Biochemist: The target is the HigA family addiction module antitoxin from Xanthomonadaceae.
Target sequence: MAEDPKIQTRLSGPTRHPALSGLVIQTFLNGLARALDVPATRIHSIVHGERAISADTAARLARHFGGDAASWLALQATYELKTLPNRSEIERNVQPRVAA
Starting antibody Fv, heavy chain then light chain: VH: QVQLQESGPGLVKPSETLSLTCTVSGGSVSSGFQDWGWIRQPPGKGLEWIGSIFFGRRTNYNPSLKSRVTISVDTSKNQFSLKMNSMTAADTAVYYCARHINLLLFLLYGENDDDLDYWGQGTLVTVSS VL: QSALTQPPSVSGAPGQRVAISCTGSSANTGDALVVHWYQQLPRTAPKLLIYGSDIRLSGVPDRFSGSQSGTSASLVITGLQPEDEADYFCQSEDVEKLIYVFGTGTKVTVL

In silico complex, binder last:
């Protein structure tokens, strides 16, 4: 997974499969919210791409699933860089500093 | 394409320890948020999840097997392993390694669903005197 | 540890509908579960068909569908084809307990 990121699914926001708004998935996400001790709306917003994973959420995910909070946050940052909507504009308009 | 291959002995004596290794190719055992697991299937019977390792560090085990199972990762060899103590005839089965589904990880970070799980071919382990 | 309960076998003629139930015991109750479905052809590893209880994996034909109500789930195959003859397993994923439990398996026979 090194050179060719698959950015299309994440650029369109949350994974929009019809079943993601279904009662079974909503019930699953409510269970996650209970396990993390957060409001269900936080988890639903994150899954739908409306809210980023914060340091607080990352710490709770690390406590429950494993890993560490920094790793959960790094994945969020990596995702945001891979899905950056204006990459072409940045590359056109911002020039690298030339080293002598 | 991620590919998994089990290796280890096909015959284990009763009371001994089974040691199996899964070699991962076409991907990294330490990449991202992956669940690397072991599943077994006695001949002609159903599947039983043994356990999994998350982020190369957090293990979750089937409660009925937990006391005699250890799963670990060797990132330098791109492998993960199963150790099961005190084998009996009831432990005779095909053992599979897998990167199995984790729906939460897919919902948070998944790109496509065509890479949700990968299984090795399985290896038969017979427990016999 | 209890497996999820499935019928040992179901059968149907080509073109017919078969349904496979997957039921948790009282020890497996909870509302943080989803169910995944696998197809296992003879002498091969299982292959994921349905995840999240009713979402078909890309490339899986429309004739496969899943549903869930509480701790009971169902896989339905309509328009049964000879290549659908296989073993089918459900598997629960519990986000609170962080465990996976397979069903007992169902052999589908195409008559």
């Amino acid at each position: 997974m090194a050179e060719d990121p698959k950015i299309q699914t994440r650029l369109s926001g949350p994974t929009r499969h019809p079943a993601l708004s279904g009662l079974v998935i909503q019930t699953f996400l409510n269970g996650l919210a209970r396990a993390l001790d957060v409001p269900a709306t936080r988890i639903h917003s994150i899954v739908h791409g409306e809210r980023a994973i914060s340091a607080d959420t990352a710490a709770r995910l690390a406590r429950h699933f494993g890993g560490d909070a920094a790793s959960w946050l790094a994945l969020q940052a990596t995702y945001e860089l891979k899905t950056l909507p204006n990459r072409s504009e940045i590359e056109r308009n911002v020039q690298p500093r030339v080293a002598a | 394409q991620v590919q998994l291959q089990e290796s280890g002995p096909g015959l284990v004596k009763p009371s001994e320890t089974l040691s199996l290794t899964c070699t991962v190719s076409g991907g990294s055992v330490s990449s991202g948020f992956q669940d690397w697991g072991w599943i077994r299937q006695p001949p002609g019977k159903g599947l039983e999840w043994i356990g999994s390792i998350f982020f190369g560090r957090r293990t979750n085990y089937n409660p009925s097997l937990k006391s005699r199972v250890t799963i670990s990762v060797d990132t330098s060899k791109n492998q993960f392993s199963l150790k099961m103590n005190s084998m009996t005839a009831a432990d005779t089965a095909v053992y599979y390694c897998a990167r199995h589904i984790n729906l939460l990880l897919f919902l948070l970070y998944g790109e496509n669903d065509d890479d949700l799980d990968y299984w090795g071919q399985g290896t038969l382990v017979t427990v016999s005197s | 540890q209890s497996a999820l309960t499935q019928p040992p076998s179901v059968s149907g003629a080509p073109g017919q509908r078969v349904a496979i139930s997957c039921t948790g015991s009282s020890a497996n109750t909870g509302d943080a579960l989803v169910v995944h479905w696998y197809q296992q052809l003879p002498r091969t590893a299982p292959k994921l068909l349905i995840y999240g209880s009713d979402i078909r994996l890309s490339g899986v034909p429309d004739r496969f569908s899943g549903s869930q109500s509480g701790t009971s789930a169902s896989l339905v195959i309509t328009g049964l084809q000879p290549e659908d003859e296989a073993d089918y397993f459900c598997q629960s994923e519990d986000v609170e307990k962080l465990i996976y439990v397979f069903g007992t398996g169902t052999k589908v026979t195409v008559l």
The structures and binding effects we discuss are all computed, not measured. Numbering runs sequentially along each chain. Evaluate H:F54Q/H:F55M, in CDR-H2: better binder, worse binder, or equivalent? H:F54 lies against target F65, G66 and W72, and H:F55 against target G67 and S71.

Structural biologist: Equivalent, by prediction, so the starting design stays the reference. Neither new side chain keeps a steady contact with the target. H:R58 gains a backbone-to-backbone H-bond with target F65, while L:V95 loses its contact there. My inference is that these two rings add little net binding in this pose.

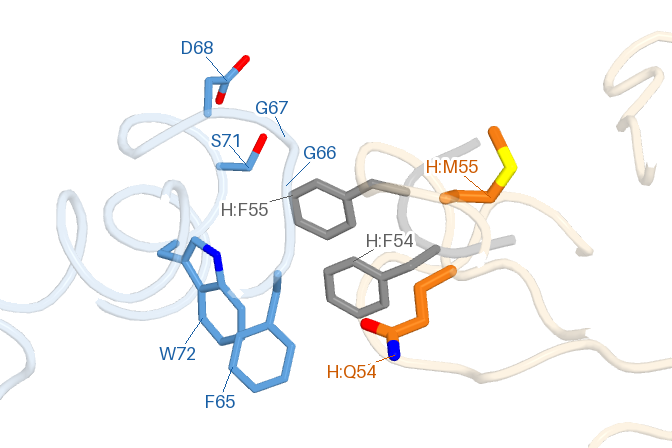
Close-up of H:F54Q/H:F55M, with old side chains gray, new ones orange, and target residues including F65, G67, S71 and W72 blue. Throughout, dashed lines are the polar contacts of just the one model drawn; the text follows the consensus of the predictions, so the two can differ.

Biochemist: Any binding penalty from L:D31W? This CDR-L1 aspartate touches target T27 and forms a salt bridge with target R34.

Structural biologist: None predicted, and no bonus either; the reference stands. The tryptophan only grazes target T27, F28 and R34. The salt bridge is gone at no modelled cost, so it probably contributes little overall.

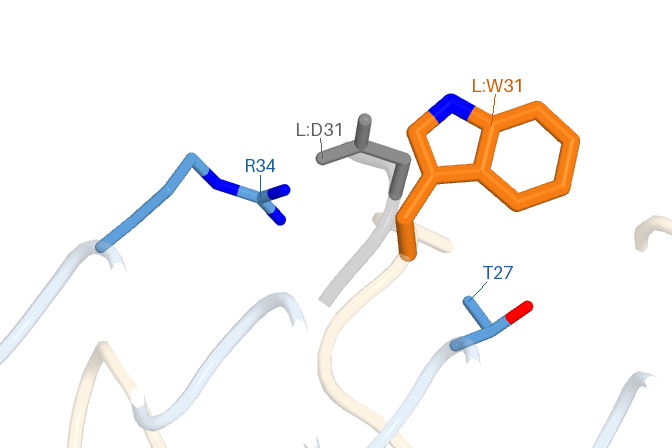
Close-up of L:D31W beside target T27 and R34.

Biochemist: With H:F33Y/H:L107T/L:V95I, is binding to the target tightened or loosened? H:F33 in CDR-H1 sits on target S71, W72 and L75. H:L107 in CDR-H3 meets L20 and F28 of the target. L:V95 in CDR-L3 covers target F28, G31, L32 and F65, and its backbone H-bonds to H64.

Structural biologist: Loosened, according to the predictions, so the reference is unchanged. H:Y33 keeps its contacts and adds a side-chain H-bond to the backbone of target S71. L:I95 keeps everything valine had. H:T107 still meets target F28 but loses L20. A shorter, more polar side chain there is a plausible cause, but the three changes came together and none can be blamed alone.

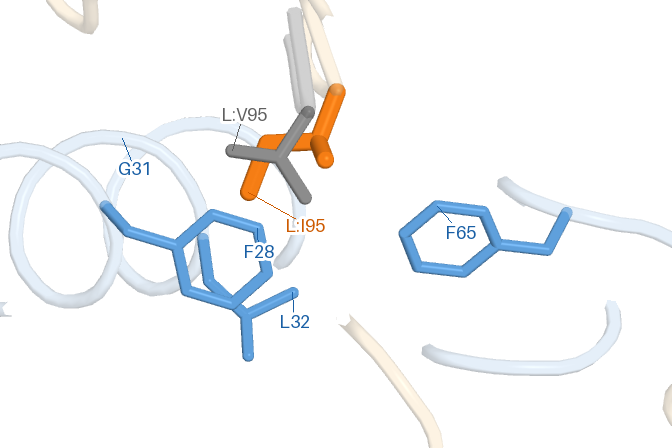
Close-up of L:V95I with target F28, G31, L32 and F65.

Biochemist: What does H:L104Y/H:D115E do to the binder's affinity for the target? Both are in CDR-H3. H:L104 contacts target L32 and F65, and H:D115 has only a glancing contact with target K6.

Structural biologist: Nothing meaningful; predicted affinity holds steady, and so does the reference. H:Y104 keeps target F65 and exchanges L32 for F28, while H:E115 has no lasting contact. Tyrosine's ring can still cover a greasy surface, which may be why the swap is tolerated.

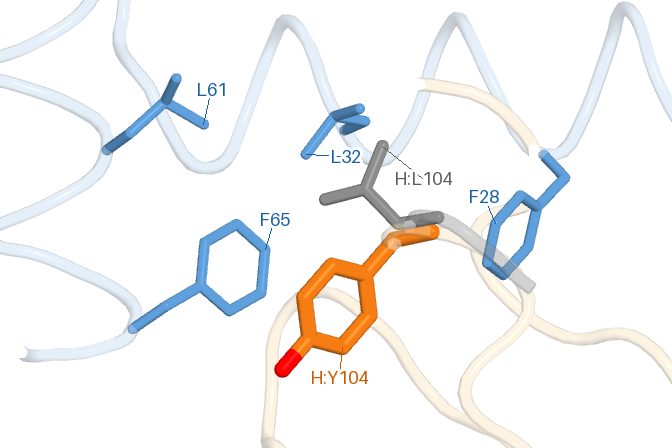
Close-up of H:L104Y with target F28, L32, L61 and F65.

Biochemist: Assume H:L103V were introduced. Is binding to the target predicted to drop? That CDR-H3 leucine rests on target F28.

Structural biologist: No, it's predicted to stay level, and the reference is kept. H:V103 still rests on target F28, though the pose shifts. H:L104 trades target L32 for W72, H:L105 gives up W72, and L:V34 gives up F28. In return H:F106 reaches target L20 and H:L108 reaches L11. These gains and losses may simply offset each other.

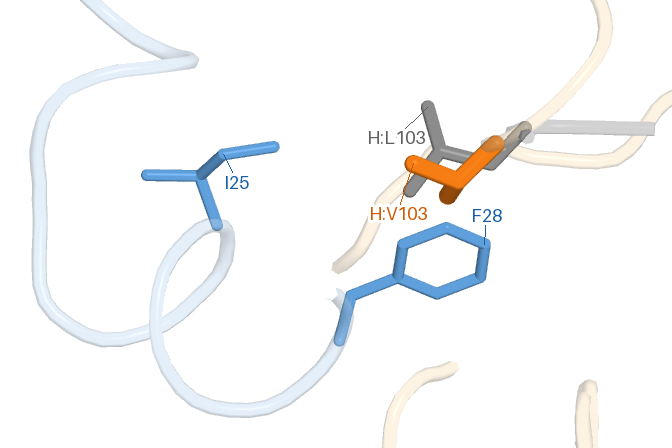
Close-up of H:L103V with target I25 and F28.

Biochemist: Evaluate H:G110S, further along CDR-H3: better binder, worse binder, or equivalent? The glycine only brushes target T9 and R10.

Structural biologist: Equivalent, as modelled, with no new reference. The serine only brushes target S12. One small residue in light contact replaces another, so little change is unsurprising.

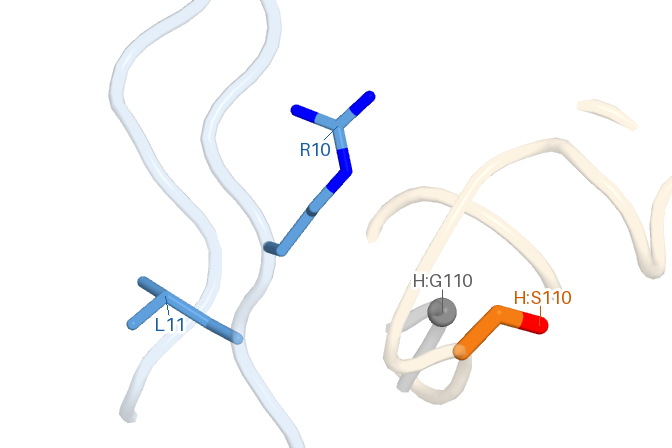
Close-up of H:G110S near target R10 and L11.

Biochemist: Any binding penalty from H:G56S? This CDR-H2 glycine has no steady contact with the target.

Structural biologist: None; the predictions call it a bonus, and this design becomes the reference. The serine lightly touches target G66 and G67, and the pose shifts. H:F33 leaves target W72 for T78 and Y79, H:F55 leaves G67 for L75, and H:R58 loses its H-bond to the backbone of R63. These exchanges don't clearly explain the gain.

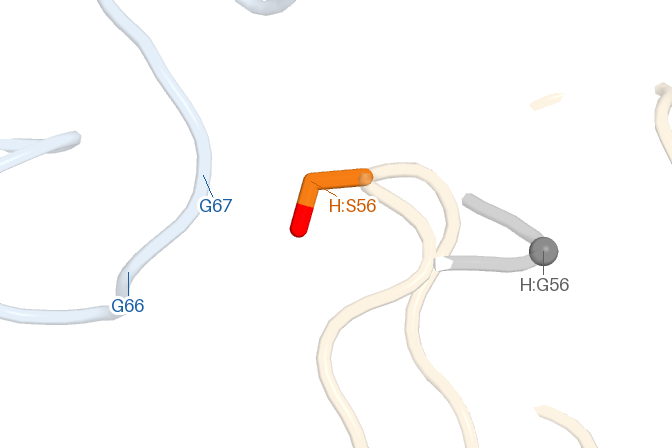
Close-up of H:G56S near target G66 and G67, with the old binder laid onto the new pose.

Biochemist: With H:L103F/H:L105M/L:E96V on that reference, is binding to the target tightened or loosened? H:L103 now meets target I25 and F28, and H:L105 meets W72. L:E96, in CDR-L3, loosely approaches target G31, A35 and H64.

Structural biologist: Tightened, by prediction, and all three changes go into the new reference. H:F103 covers the same two target residues, H:M105 sits lightly near W72 and L75, and L:V96 settles against G31 and A35. H:S56 now makes a side-chain H-bond to the backbone of target F65. Replacing a charge with a small hydrophobic group beside G31 and A35 is a sensible partial reason, but nothing separates the three contributions.

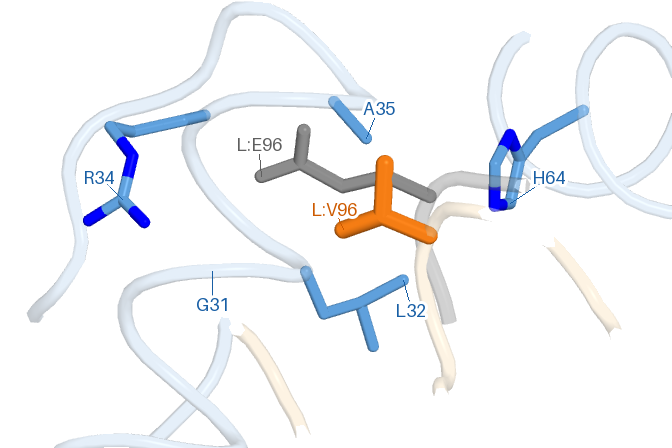
Close-up of L:E96V with target G31, L32, R34, A35 and H64.

Biochemist: What does H:L107V do to the binder's affinity for the target? H:L107 now lies against target F28 and V47.

Structural biologist: It lowers it, and by a large predicted margin, so the reference stays. The valine still reaches target F28 and V47. Nearby, though, H:L108 loses V47, and both H:F55 and H:S56 lose their packing against F65. Valine is smaller than leucine and probably fills this hydrophobic site less well. Here the change stands alone, so the effect belongs to it.

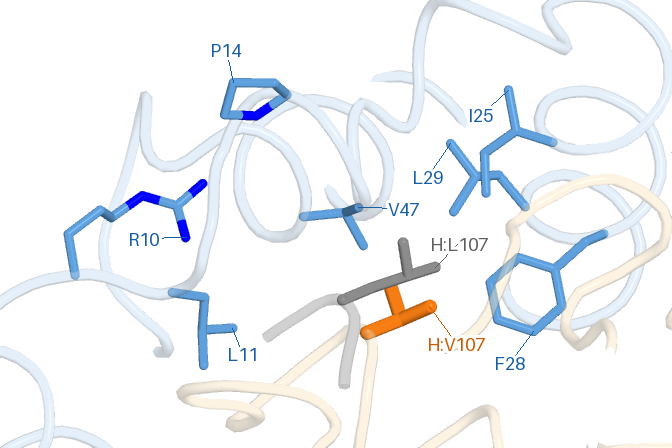
Close-up of H:L107V with target residues including I25, F28, L29 and V47.

Biochemist: Assume H:N102S/H:G110P were introduced. Is binding to the target predicted to drop? Both are in CDR-H3. H:N102 has no steady target contact, and H:G110 just skims target R10.

Structural biologist: No, it's predicted to rise, and the pair is carried into a new reference. H:S102 still has no steady contact, but H:P110 lies against target G13 and Y79. H:L108 exchanges target W72 for I46. Proline's added nonpolar surface is a likely contributor, though the pair was not split.

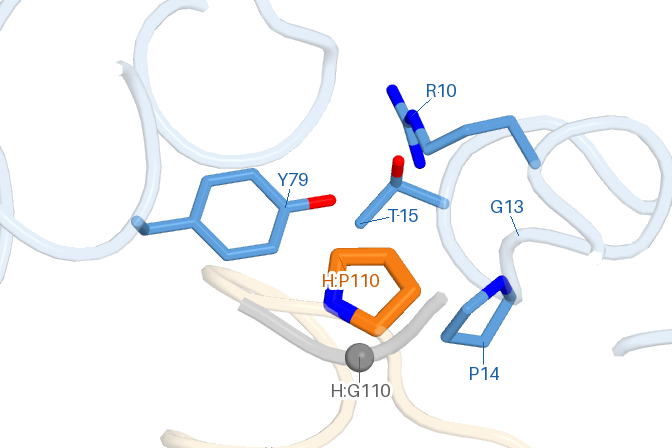
Close-up of H:G110P with target R10, G13, P14, T15 and Y79.

Biochemist: Evaluate H:F33I/L:D31T: better binder, worse binder, or equivalent? H:F33 now covers target L75, T78 and Y79, while L:D31 makes marginal contact with T27 and R34.

Structural biologist: Equivalent, the predictions say, and the reference holds. H:I33 keeps only target L75, and L:T31 grazes only T27. H:L108 gains a backbone H-bond to target R16 but gives up I46. The contacts alone don't explain why so much lost ring contact goes unpunished.

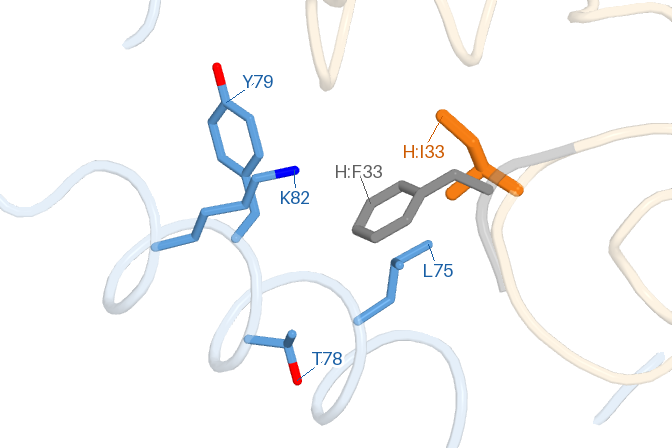
Close-up of H:F33I with target L75, T78, Y79 and K82.

Biochemist: Any binding penalty from H:L108F/H:Y109F/H:P110Q? In the reference, H:L108 touches target I46 and V47, H:Y109 touches L75, Q76 and Y79, and H:P110 touches G13 and Y79.

Structural biologist: Yes, a predicted penalty, so the reference is retained. H:F108 actually adds target L61 and W72, plus a backbone H-bond to R16. H:F109 gains I53 and W72 but loses Y79. H:Q110 loses both proline contacts and makes a backbone H-bond to H17. Meanwhile H:L104 loses target L32 and L:V96 loses G31. Perhaps the larger ring at H:108 disturbs its neighbors, but the three changes can't be told apart.

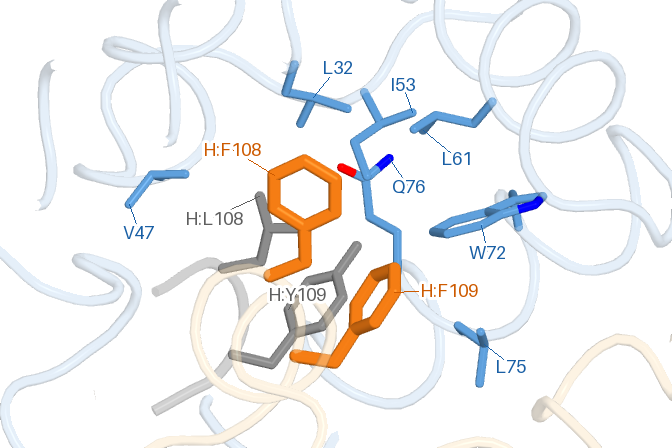
Close-up of H:L108F/H:Y109F with target residues including V47, L61, W72, L75 and Q76.

Biochemist: With H:L107T/H:Y109M, is binding to the target tightened or loosened? H:L107 lies on target I25, F28 and V47, and H:Y109 on L75, Q76 and Y79.

Structural biologist: Loosened, and heavily, in the predictions; the reference doesn't move. H:M109 keeps all three of tyrosine's target contacts. H:T107 keeps F28, picks up L20, and loses I25 and V47. H:L108 also loses I46 and V47. A polar threonine probably suits this greasy surface poorly, which agrees with the valine result, although H:Y109M may share the blame.

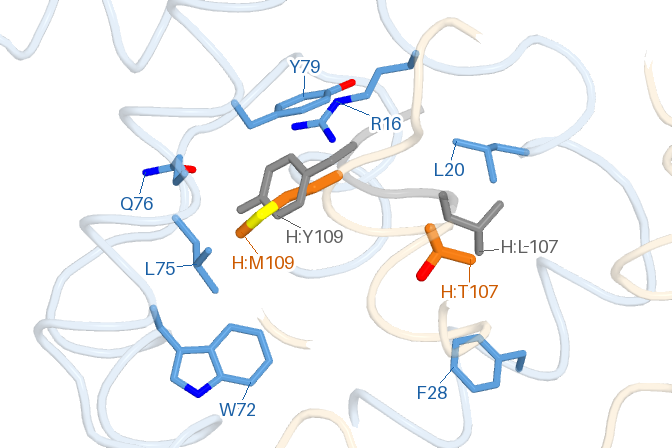
Close-up of H:L107T/H:Y109M with target residues including L20, F28, L75, Q76 and Y79.

Biochemist: What does H:F55G/H:S56R/H:Y109K do to the binder's affinity for the target? H:F55 now meets target F65 and W72. H:S56 touches F65 and G66, and its side chain H-bonds to the F65 backbone. H:Y109 is on L75, Q76 and Y79.

Structural biologist: It lowers the predicted affinity, so the reference remains. H:G55 and H:R56 have no steady target contact, and H:K109 only skims T9 and R10. The pose shifts, with H:F33 moving onto S71 and W72 and H:F54 onto F65. Lost hydrophobic surface and added positive charge, some of it near target R10, are likely factors. Their shares are unknown.

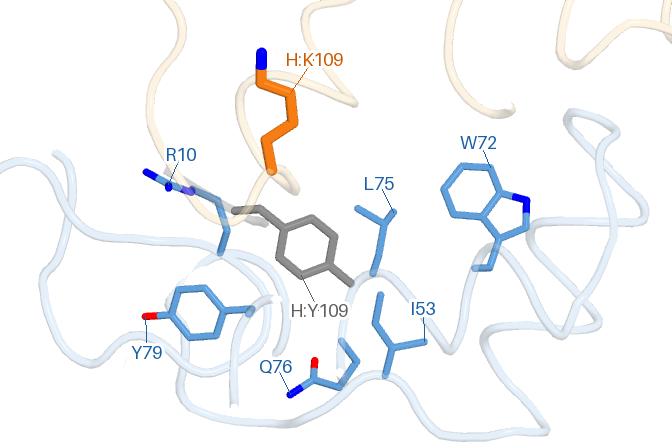
Close-up of H:Y109K with target R10, I53, W72, L75, Q76 and Y79.

Biochemist: Assume L:S53P were introduced. Is binding to the target predicted to drop? This CDR-L2 serine sits against target V24.

Structural biologist: No, it's predicted to stay level, and the reference is the same. The proline also sits against target V24. One small side chain replaces another with its contact preserved, which fits the flat result.

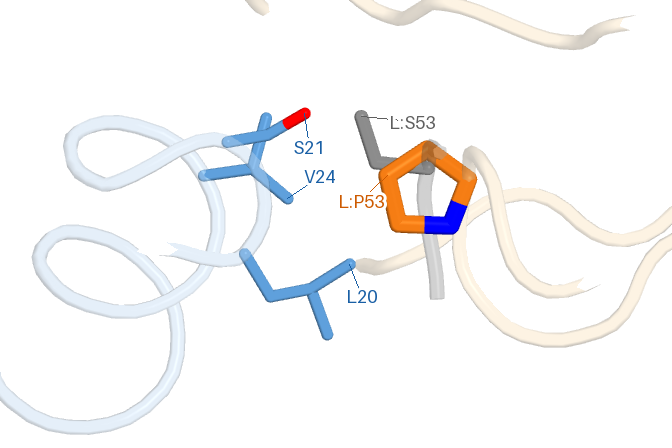
Close-up of L:S53P with target L20, S21 and V24.

Biochemist: Evaluate H:F103L/L:S53N: better binder, worse binder, or equivalent? H:F103 covers target I25 and F28, and L:S53 contacts V24.

Structural biologist: Worse binder, by a wide predicted margin, and the reference survives. H:L103 keeps target F28 but loses I25, and L:N53 only skims V24. The pose shifts: H:L108 loses I46, L:V34 loses F28 and L:V96 loses A35. Leucine offers less hydrophobic surface than phenylalanine, a reasonable suspect, but asparagine arrived with it and could matter too.

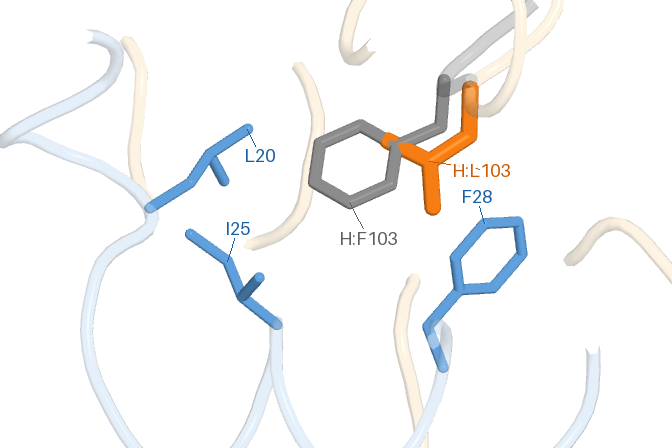
Close-up of H:F103L with target L20, I25 and F28.

Biochemist: Any binding penalty from L:L33H? This CDR-L1 leucine only grazes target V24 and F28.

Structural biologist: None predicted, and no bonus either, so the reference is not replaced. The histidine grazes the same two target residues, and H:L107 loses I25. A residue with so slight a contact probably has little to lose.

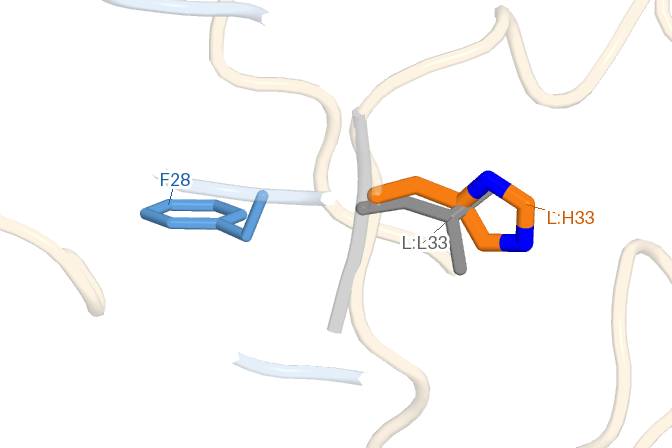
Close-up of L:L33H beside target F28.

Biochemist: Which design is best overall, then?

Structural biologist: The one that took in H:N102S/H:G110P. It also carries H:G56S, H:L103F, H:L105M and L:E96V, and it is predicted to bind far better than the start, with a confidently modelled interface.
Best design, heavy chain then light chain: VH: QVQLQESGPGLVKPSETLSLTCTVSGGSVSSGFQDWGWIRQPPGKGLEWIGSIFFSRRTNYNPSLKSRVTISVDTSKNQFSLKMNSMTAADTAVYYCARHISFLMFLLYPENDDDLDYWGQGTLVTVSS VL: QSALTQPPSVSGAPGQRVAISCTGSSANTGDALVVHWYQQLPRTAPKLLIYGSDIRLSGVPDRFSGSQSGTSASLVITGLQPEDEADYFCQSEDVVKLIYVFGTGTKVTVL

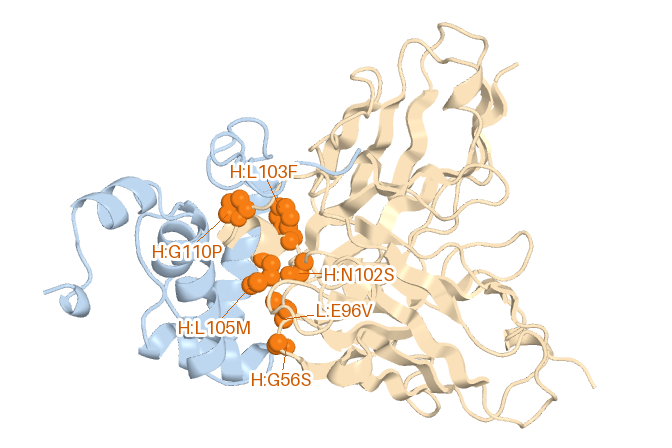
The whole final complex, target pale blue and binder pale orange, with side chains that differ from the start shown as orange spheres.

Biochemist: So what does this target want from a binder?

Structural biologist: The predictions favor a hydrophobic CDR-H3 set against the target's greasy helical surface. The clearest position is H:107, where leucine faces target I25, F28 and V47. Valine alone costs a lot, and threonine appears only in losing combinations. At H:103, phenylalanine on I25 and F28 is favored, with some doubt: leucine fell far behind only alongside L:S53N, and valine for leucine was neutral in the starting pose. Keep leucine at H:108 and tyrosine at H:109, again provisionally, since their replacements were always tested in groups.

Biochemist: And around that core?

Structural biologist: Small residues do well at the edges. Serine at H:56 is favored over glycine, and proline at H:110 looks useful against G13 and Y79, though it arrived with H:N102S. On the light chain, L:V95 covers F28, L32 and F65, and valine at L:96 suits G31 and A35 better than a charge probably would. H:33, L:31 and L:33 tolerate some substitutions, as does L:53 with proline.

Biochemist: What should a designer avoid?

Structural biologist: Above all, shortening H:L107. The predictions also advise against making it polar, and against putting positive charge at H:56 and H:109 while stripping the ring from H:55, a combination that lost as a group. And don't just count contacts: the H:L108F combination gained several and was still predicted to bind worse.